# Fitting a minibinder to a purine NTP pyrophosphatase

The surface this binder covers combines exposed strand edges, a helix carrying both greasy and positively charged side chains, and a loop that presents a phenylalanine. It belongs to the non-canonical purine NTP pyrophosphatase of *Asticcacaulis benevestitus*.

Target sequence: MLGRPVEAVAIDLTEIQALDTKSVSLFKAKEAYQRLQRTVIVDDTSLGLVALNGFPGALITWALKAGGNEILHRMLPPGAAPDALISTSIGYCDGERTEVVTGEVKGTVSQVSRGANGFGFDSIFIPEGESRTLAEMPDAEKDALSSRRLAIDALRVLLTT

Starting binder, 63 residues: NDEEERRHKIRVKVKDLEEYKKDPELYIKLLDHVQRILDDLLDVIEEVFPPDDEVVIYLNPPN

Co-folded model of the target and the binder:
Amino acid sequence: MLGRPVEAVAIDLTEIQALDTKSVSLFKAKEAYQRLQRTVIVDDTSLGLVALNGFPGALITWALKAGGNEILHRMLPPGAAPDALISTSIGYCDGERTEVVTGEVKGTVSQVSRGANGFGFDSIFIPEGESRTLAEMPDAEKDALSSRRLAIDALRVLLTT
Amino acid sequence: NDEEERRHKIRVKVKDLEEYKKDPELYIKLLDHVQRILDDLLDVIEEVFPPDDEVVIYLNPPN
């Protein structure tokens, strides 16, 4: 499946409840290192509504479970702009240091879901500069603006400096 | 040279992966997504760490 020999690891980490992904990734990286005693890289991704001061943030999965993707637009106050921010944090721990890096993508939430290419909030999030949701975009174009790729780039800088 | 001796020891967990097997189309998309993330992360790991280091990668599924 993957093109490289990797092994599975059987571990379930604690998912703390916080609005920001940095706190979630920091906790996960520390817990993973303590339990595995190996260098770890962990991630978490969030979507926050500007009009709601970043809610649901890292709690995004609970919001989607409670009301589906369209709940994101319905939570907006009357007249509020649908501006949103996707944020991915990557936590790193090697026993000497624990670090968190972040990548962010601005955009808006649409009123209705569109597109079939993606997961979670992909069908409701329109990146800045686009008219399509993430789920309406081919993978190459999504990857080119991905918050996760931005976070990985930040990790590269952090670990090579 | 021995490719095994030059490879990093990479162990991966994708949270809740088994739940996606119930929907084969979604599962294939998830595996493709994970592969692209891991390729990017492995490029970083190979640049930064010695070949014998073990690194564990724990990924949440896309939201």

The binder pairs both its strands with the target's backbone and lays its third helix alongside. All structures and binding effects here are computed, and none is measured. Each variant is made from, and compared with, the baseline, the best design so far. Mutations always refer to the binder.

## D40→A + Y58→F

What happens when a carboxylate and a hydroxyl both go? The pair is predicted to be harmless, and the baseline stays. A40 still touches target I152 but gives up the salt bridge to target R149. F58 loses a hydrogen bond to the backbone of target L13 while reaching target V9, A32 and L36, so new packing may offset the polar losses.

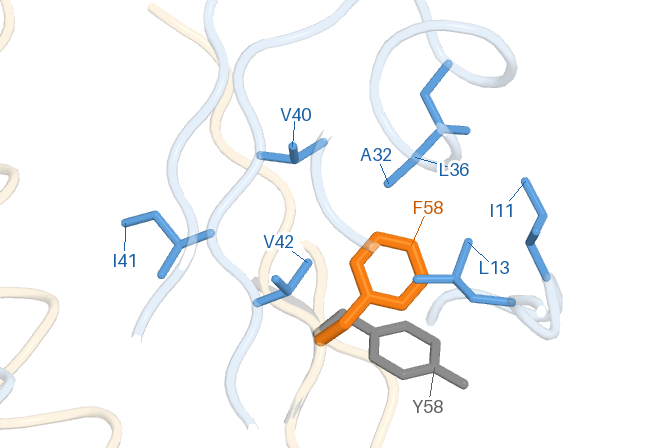
Y58→F near target L13, A32 and L36, with the old side chain gray, the new one orange and target residues blue. Dashes in these pictures mark polar contacts in a single prediction; the description keeps to bonds found in a majority of the models.

## K13→V + E54→Q

Do the strands need these charges? Removing both is predicted to be harmful. V13 packs on target V9 and I11, and Q54 hydrogen-bonds to target R38, but neutral side chains cannot keep the salt bridges to target D12 and R38.

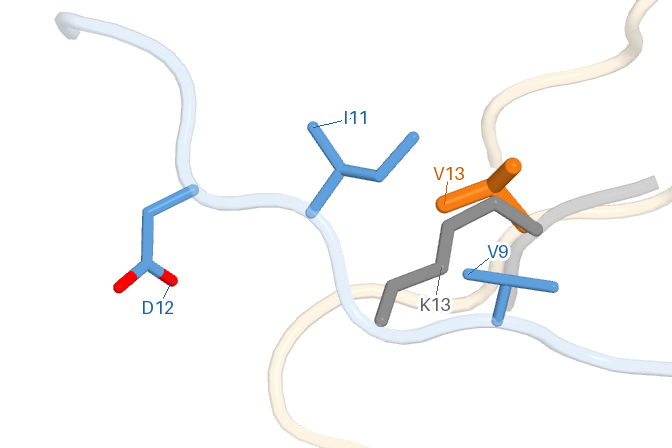
K13→V beside target V9, I11 and D12.

## K13→Q + K15→R + I45→R

How do glutamine and two arginines fare? They are predicted to be very harmful, leaving no reliable model of the complex. I45 lay against target I41, a greasy partner that probably suits arginine poorly, though the lysine mutations could share the blame.

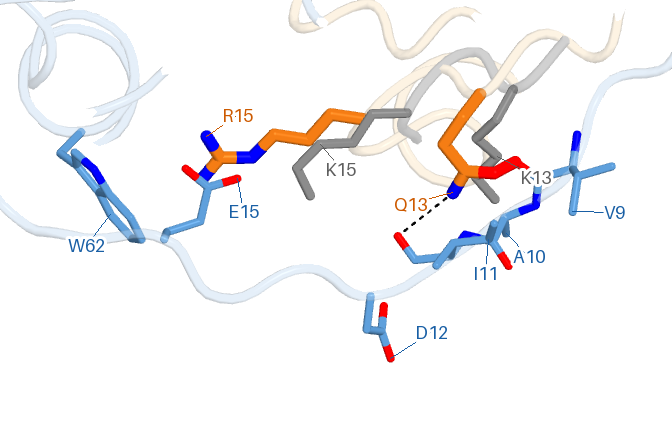
K13→Q and K15→R near target I11, D12 and E15.

## D43→A + F49→Y + L59→F

What about a smaller helix residue and two aromatic substitutions? This set is predicted to be very harmful. A43 loses the salt bridge to target R4. Y49 hydrogen-bonds to target Y92 but leaves target T39 and L159, while position 59 hardly meets the target either way.

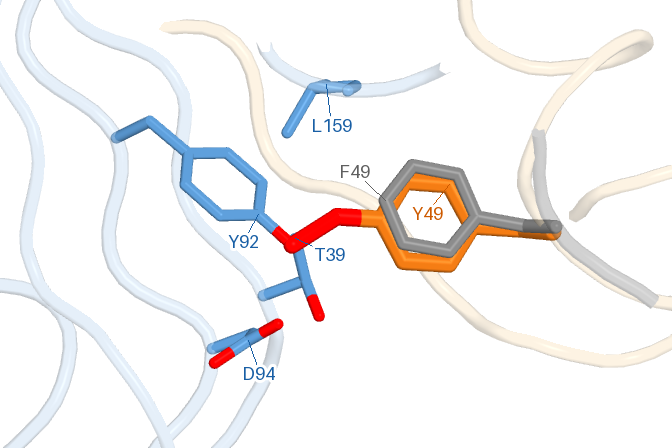
F49→Y among target T39, Y92 and L159.

## L26→R + D39→N + E54→D

Does this rearrangement of charges matter? It is predicted to be harmful. Shorter D54 keeps the salt bridge to target R38, so suspicion falls on R26, which only grazes target F119, and N39, which lets go of target R4.

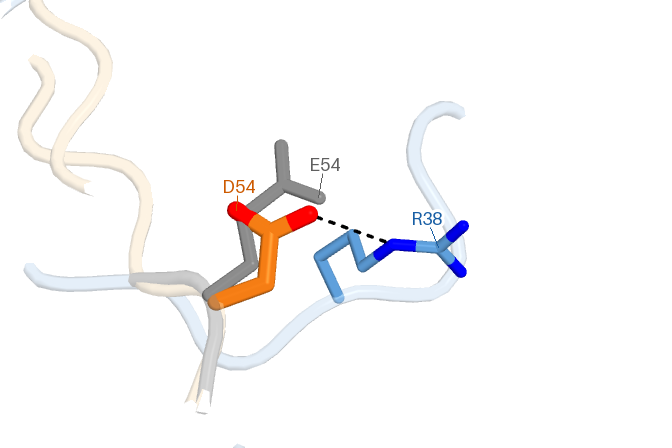
E54→D beside target R38.

## K15→M + Y20→V + D39→F

Can hydrophobic side chains replace these polar ones? The exchange is predicted to be very harmful, and no trustworthy pose emerges. K15 touched target E15, D39 paired with target R4, and Y20 had no stable contact; which loss matters is unclear.

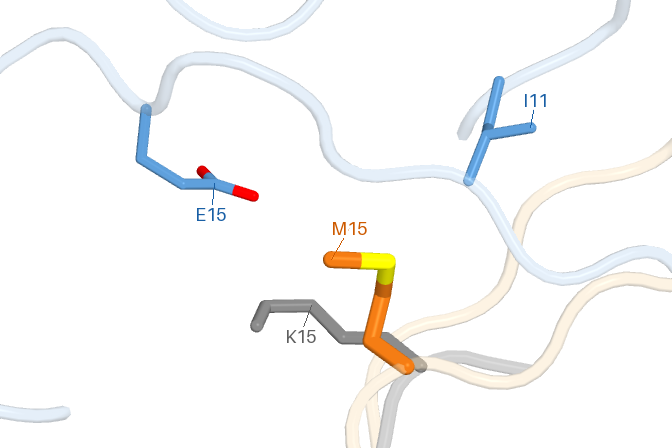
K15→M near target I11 and E15.

## R7→V + K15→Y + L26→M

What if two basic loop residues turn neutral and a leucine becomes methionine? The result is predicted to be very harmful. V7 skims target P5 as before, M26 still meets target F119, and Y15 loosens from target E15. Such modest changes hardly explain so large a drop.

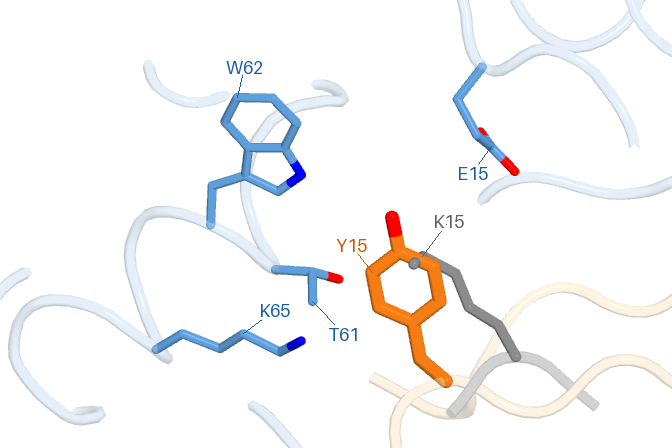
K15→Y near target E15, W62 and K65, with the old binder overlaid on the new pose.

## V44→A + V55→N

How much rests on two valines? Replacing them is predicted to be very harmful, with no dependable placement of the binder. V44 leaned on target R156, and V55 on target T39 and I41. Alanine offers less surface, and polar asparagine generally suits a packed strand less well.

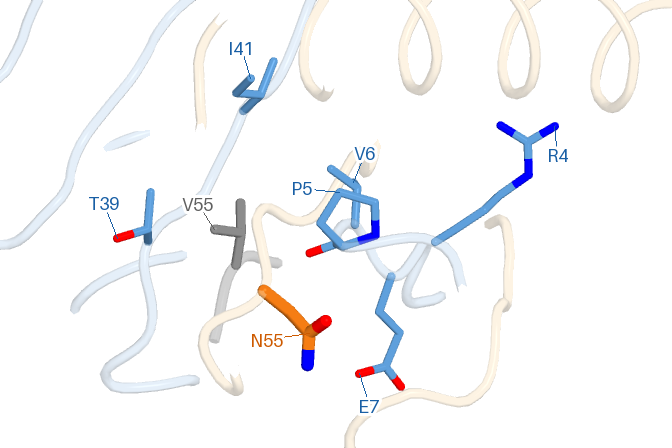
V55→N near target V6, T39 and I41.

## R7→W + V48→L + Y58→I

Does redistributing hydrophobic bulk pay? It is predicted to be harmful. W7 settles on target P5 and L48 adds target T160, but I58 loses target I11 and the hydrogen bond to target L13. Elsewhere, the salt bridge from binder K13 to target D12 disappears.

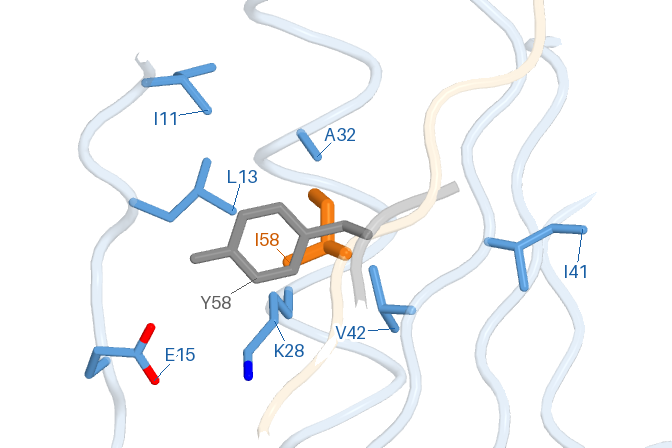
Y58→I among target I11, L13 and V42.

## I10→M + L30→F + V48→I

Are greasy side chains interchangeable? These swaps are predicted to be harmful. F30 stays on target F119 and I48 adds target T160, but M10 leaves target V6. Branched isoleucine may suit that strand better.

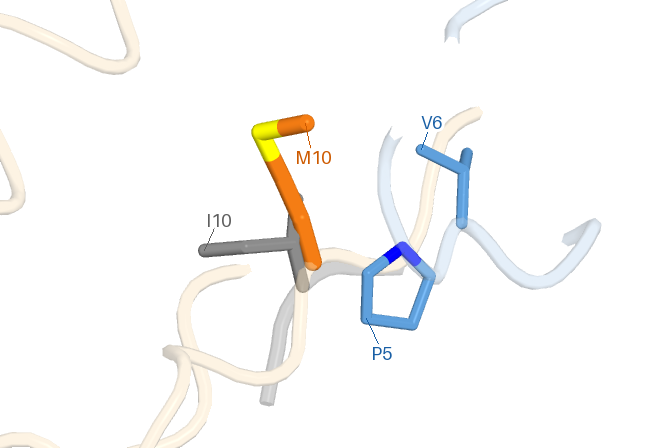
I10→M beside target P5 and V6.

## R7→G + D40→A + L42→M

What follows from trimming two side chains and unbranching a third? The combination is predicted to be harmful. G7 has no lasting contact, A40 again gives up target R149, and M42 shifts from target R4 to L2. Since A40 was tolerated earlier, the other two are likelier causes.

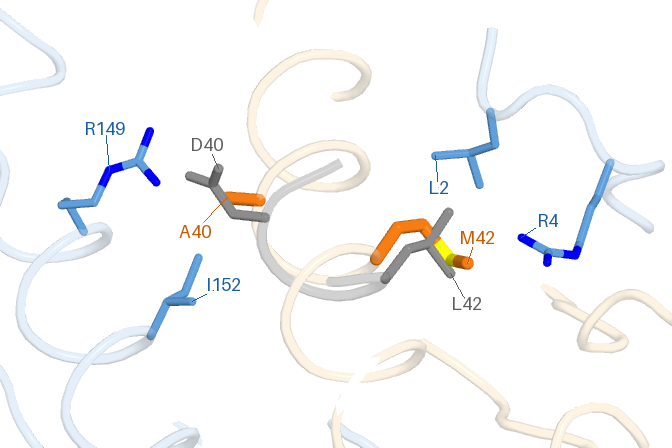
D40→A and L42→M near target L2, R4, R149 and I152.

## Q35→F + R36→S

Can an aromatic ring make up for an arginine? The trade is predicted to be harmful. F35 adds target M1 to its contact with target L2, but short, neutral S36 cannot keep the salt bridges to target D139 and D143, plausibly the greater loss.

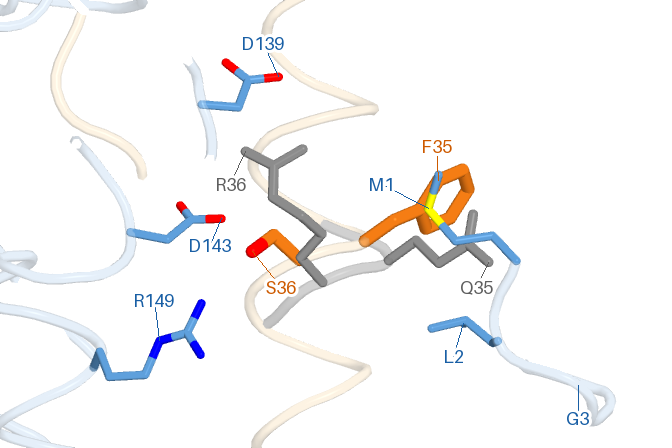
R36→S and Q35→F near target M1, L2, D139 and D143.

## K29→R + V34→P

Will the third helix take arginine and proline? Together they are predicted to be very harmful, and no convincing complex forms. K29 engaged target A116 and F119. V34 had no consistent target contact, but proline lacks the backbone NH a helix needs and may disrupt the fold.

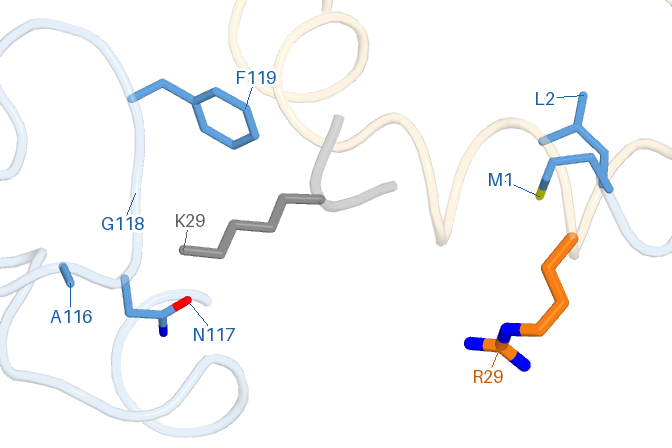
K29→R near target A116 and F119, with the variant overlaid on the earlier design's pose.

## F49→M + Y58→M

Must these positions be aromatic? Two methionines are predicted to be harmless, without displacing the baseline. M49 keeps only target T39. M58 loses the hydroxyl's hydrogen bond but holds target I11, L13 and V42 and adds A32, suggesting that a flexible hydrophobic chain can fill this pocket.

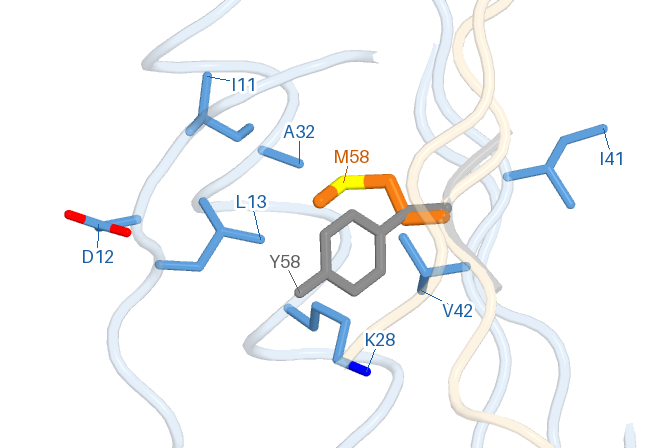
Y58→M among target I11, L13, A32 and V42.

## D40→A + P61→M

What does alanine 40 do alongside a methionine in the tail? The pair is predicted to be helpful and becomes the baseline. A40 keeps target I152 without the bridge to target R149, and M61 brushes target R148 where proline made no regular contact. These contacts explain little, and neither mutation is tested alone.

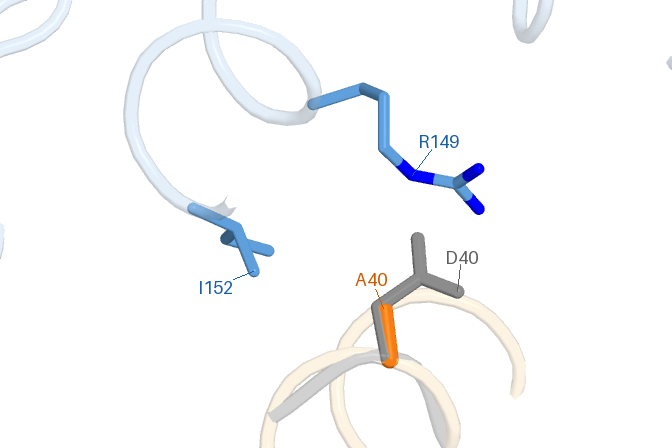
D40→A beside target R149 and I152.

## E46→L + E47→K + N60→S

Can the helix spare its glutamates while a loop residue shrinks? The change is predicted to be very harmful. L46 abandons the salt bridge to target R4, and K47 leaves target R156, perhaps repelled by its like charge. S60 trades hydrogen bonds with target E15 and D44 for one with target K28.

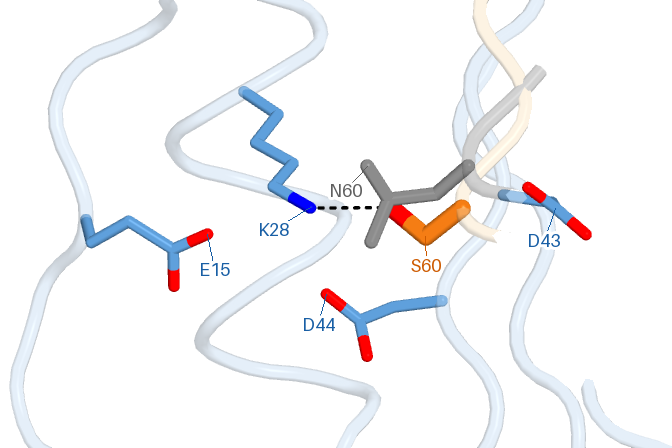
N60→S among target E15, K28, D43 and D44.

## V56→D + P62→I

How do an acid in the strand and isoleucine in the tail behave? They are predicted to be harmless, and the baseline stands. D56 preserves strand pairing and gains a salt bridge to target R38, while I62 moves from target F119 to T45, I60 and F121. Binder Y58 loses its hydrogen bond to target L13, possibly offsetting the gains.

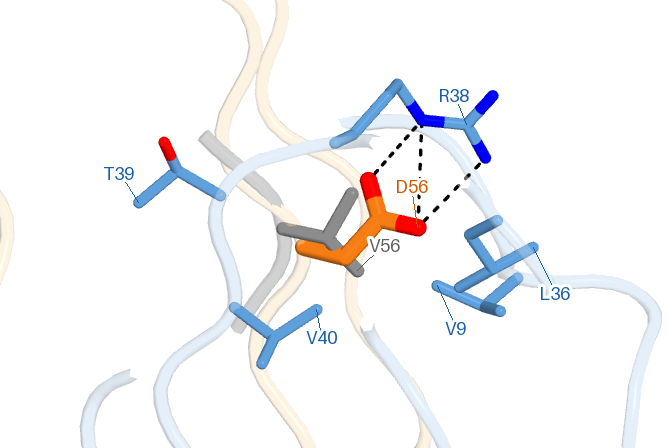
V56→D near target V9, L36 and R38.

## K13→W + V48→M

Do larger side chains serve here? These are predicted to be harmful. W13 spreads over target V9, A10 and I11, and M48 adds target T160, but the salt bridge to target D12 is gone. Extra contact need not mean better predicted binding.

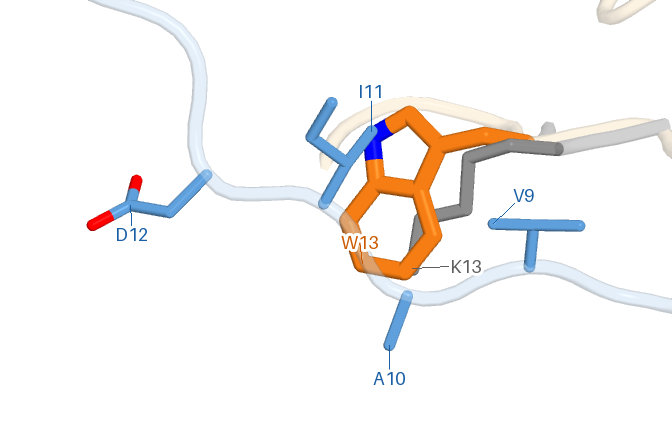
K13→W beside target V9, I11 and D12.

## L30→V + V56→D + Y58→F

What happens when two familiar mutations join a smaller residue at 30? The trio is predicted to be helpful and is carried forward. V30 retains target F119, D56 pairs with target R38, and F58 nestles among target V9, I11, L13, A32, L36 and V42. Charge pairing and fuller packing may work together, but no mutation is isolated.

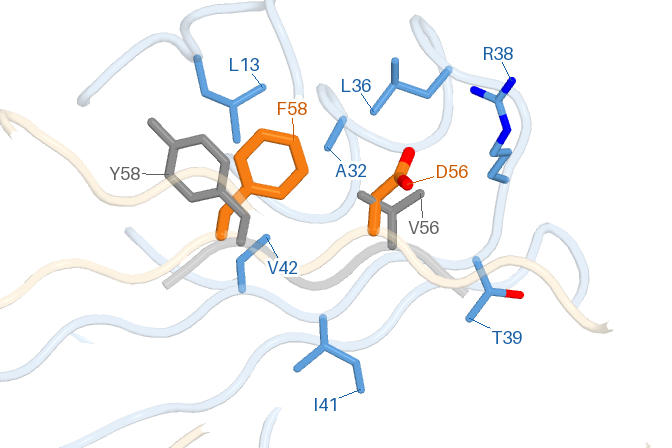
Y58→F and V56→D among target L13, A32, L36, R38 and V42.

## What this target wants

The best design carries L30→V + D40→A + V56→D + Y58→F + P61→M and is predicted to bind far better than the start, with a confidently modelled interface.

Final binder: NDEEERRHKIRVKVKDLEEYKKDPELYIKVLDHVQRILDALLDVIEEVFPPDDEVDIFLNMPN

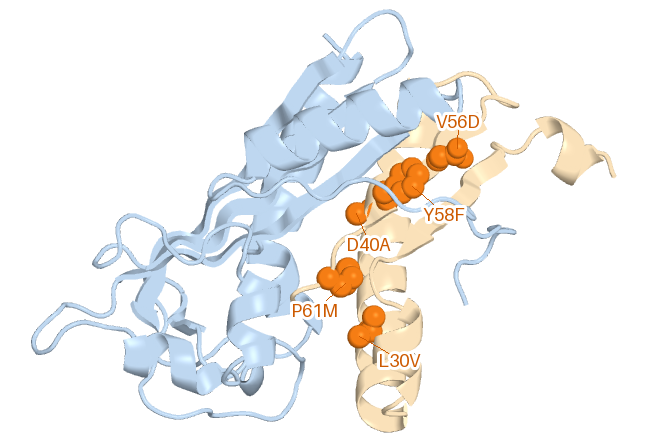
The final complex, target pale blue and binder pale orange, with mutated side chains as orange spheres.

The predictions favor keeping both strand pairings: binder 10 and 12 with target E7 and V9, and binder 56 and 58 with target T39, I41 and D43. They favor phenylalanine in the greasy pocket at binder 58, hydrophobic residues at 45 and 55 against target I41, and others at 26 and 30 against target F119. The best design also has a small residue at 40 and methionine at 61.

Around this packing, they favor complementary charges: binder K13 for target D12, binder R36 for target D139 and D143, and acids at binder 46, 47, and 54 and 56 for target R4, R156 and R38, respectively. Since mutations always came in groups, these preferences are inferences. They argue against replacing K15, trading away the salt bridges at 13 or 36 for bulk, putting polar groups at 45 or 55, and placing proline within the third helix.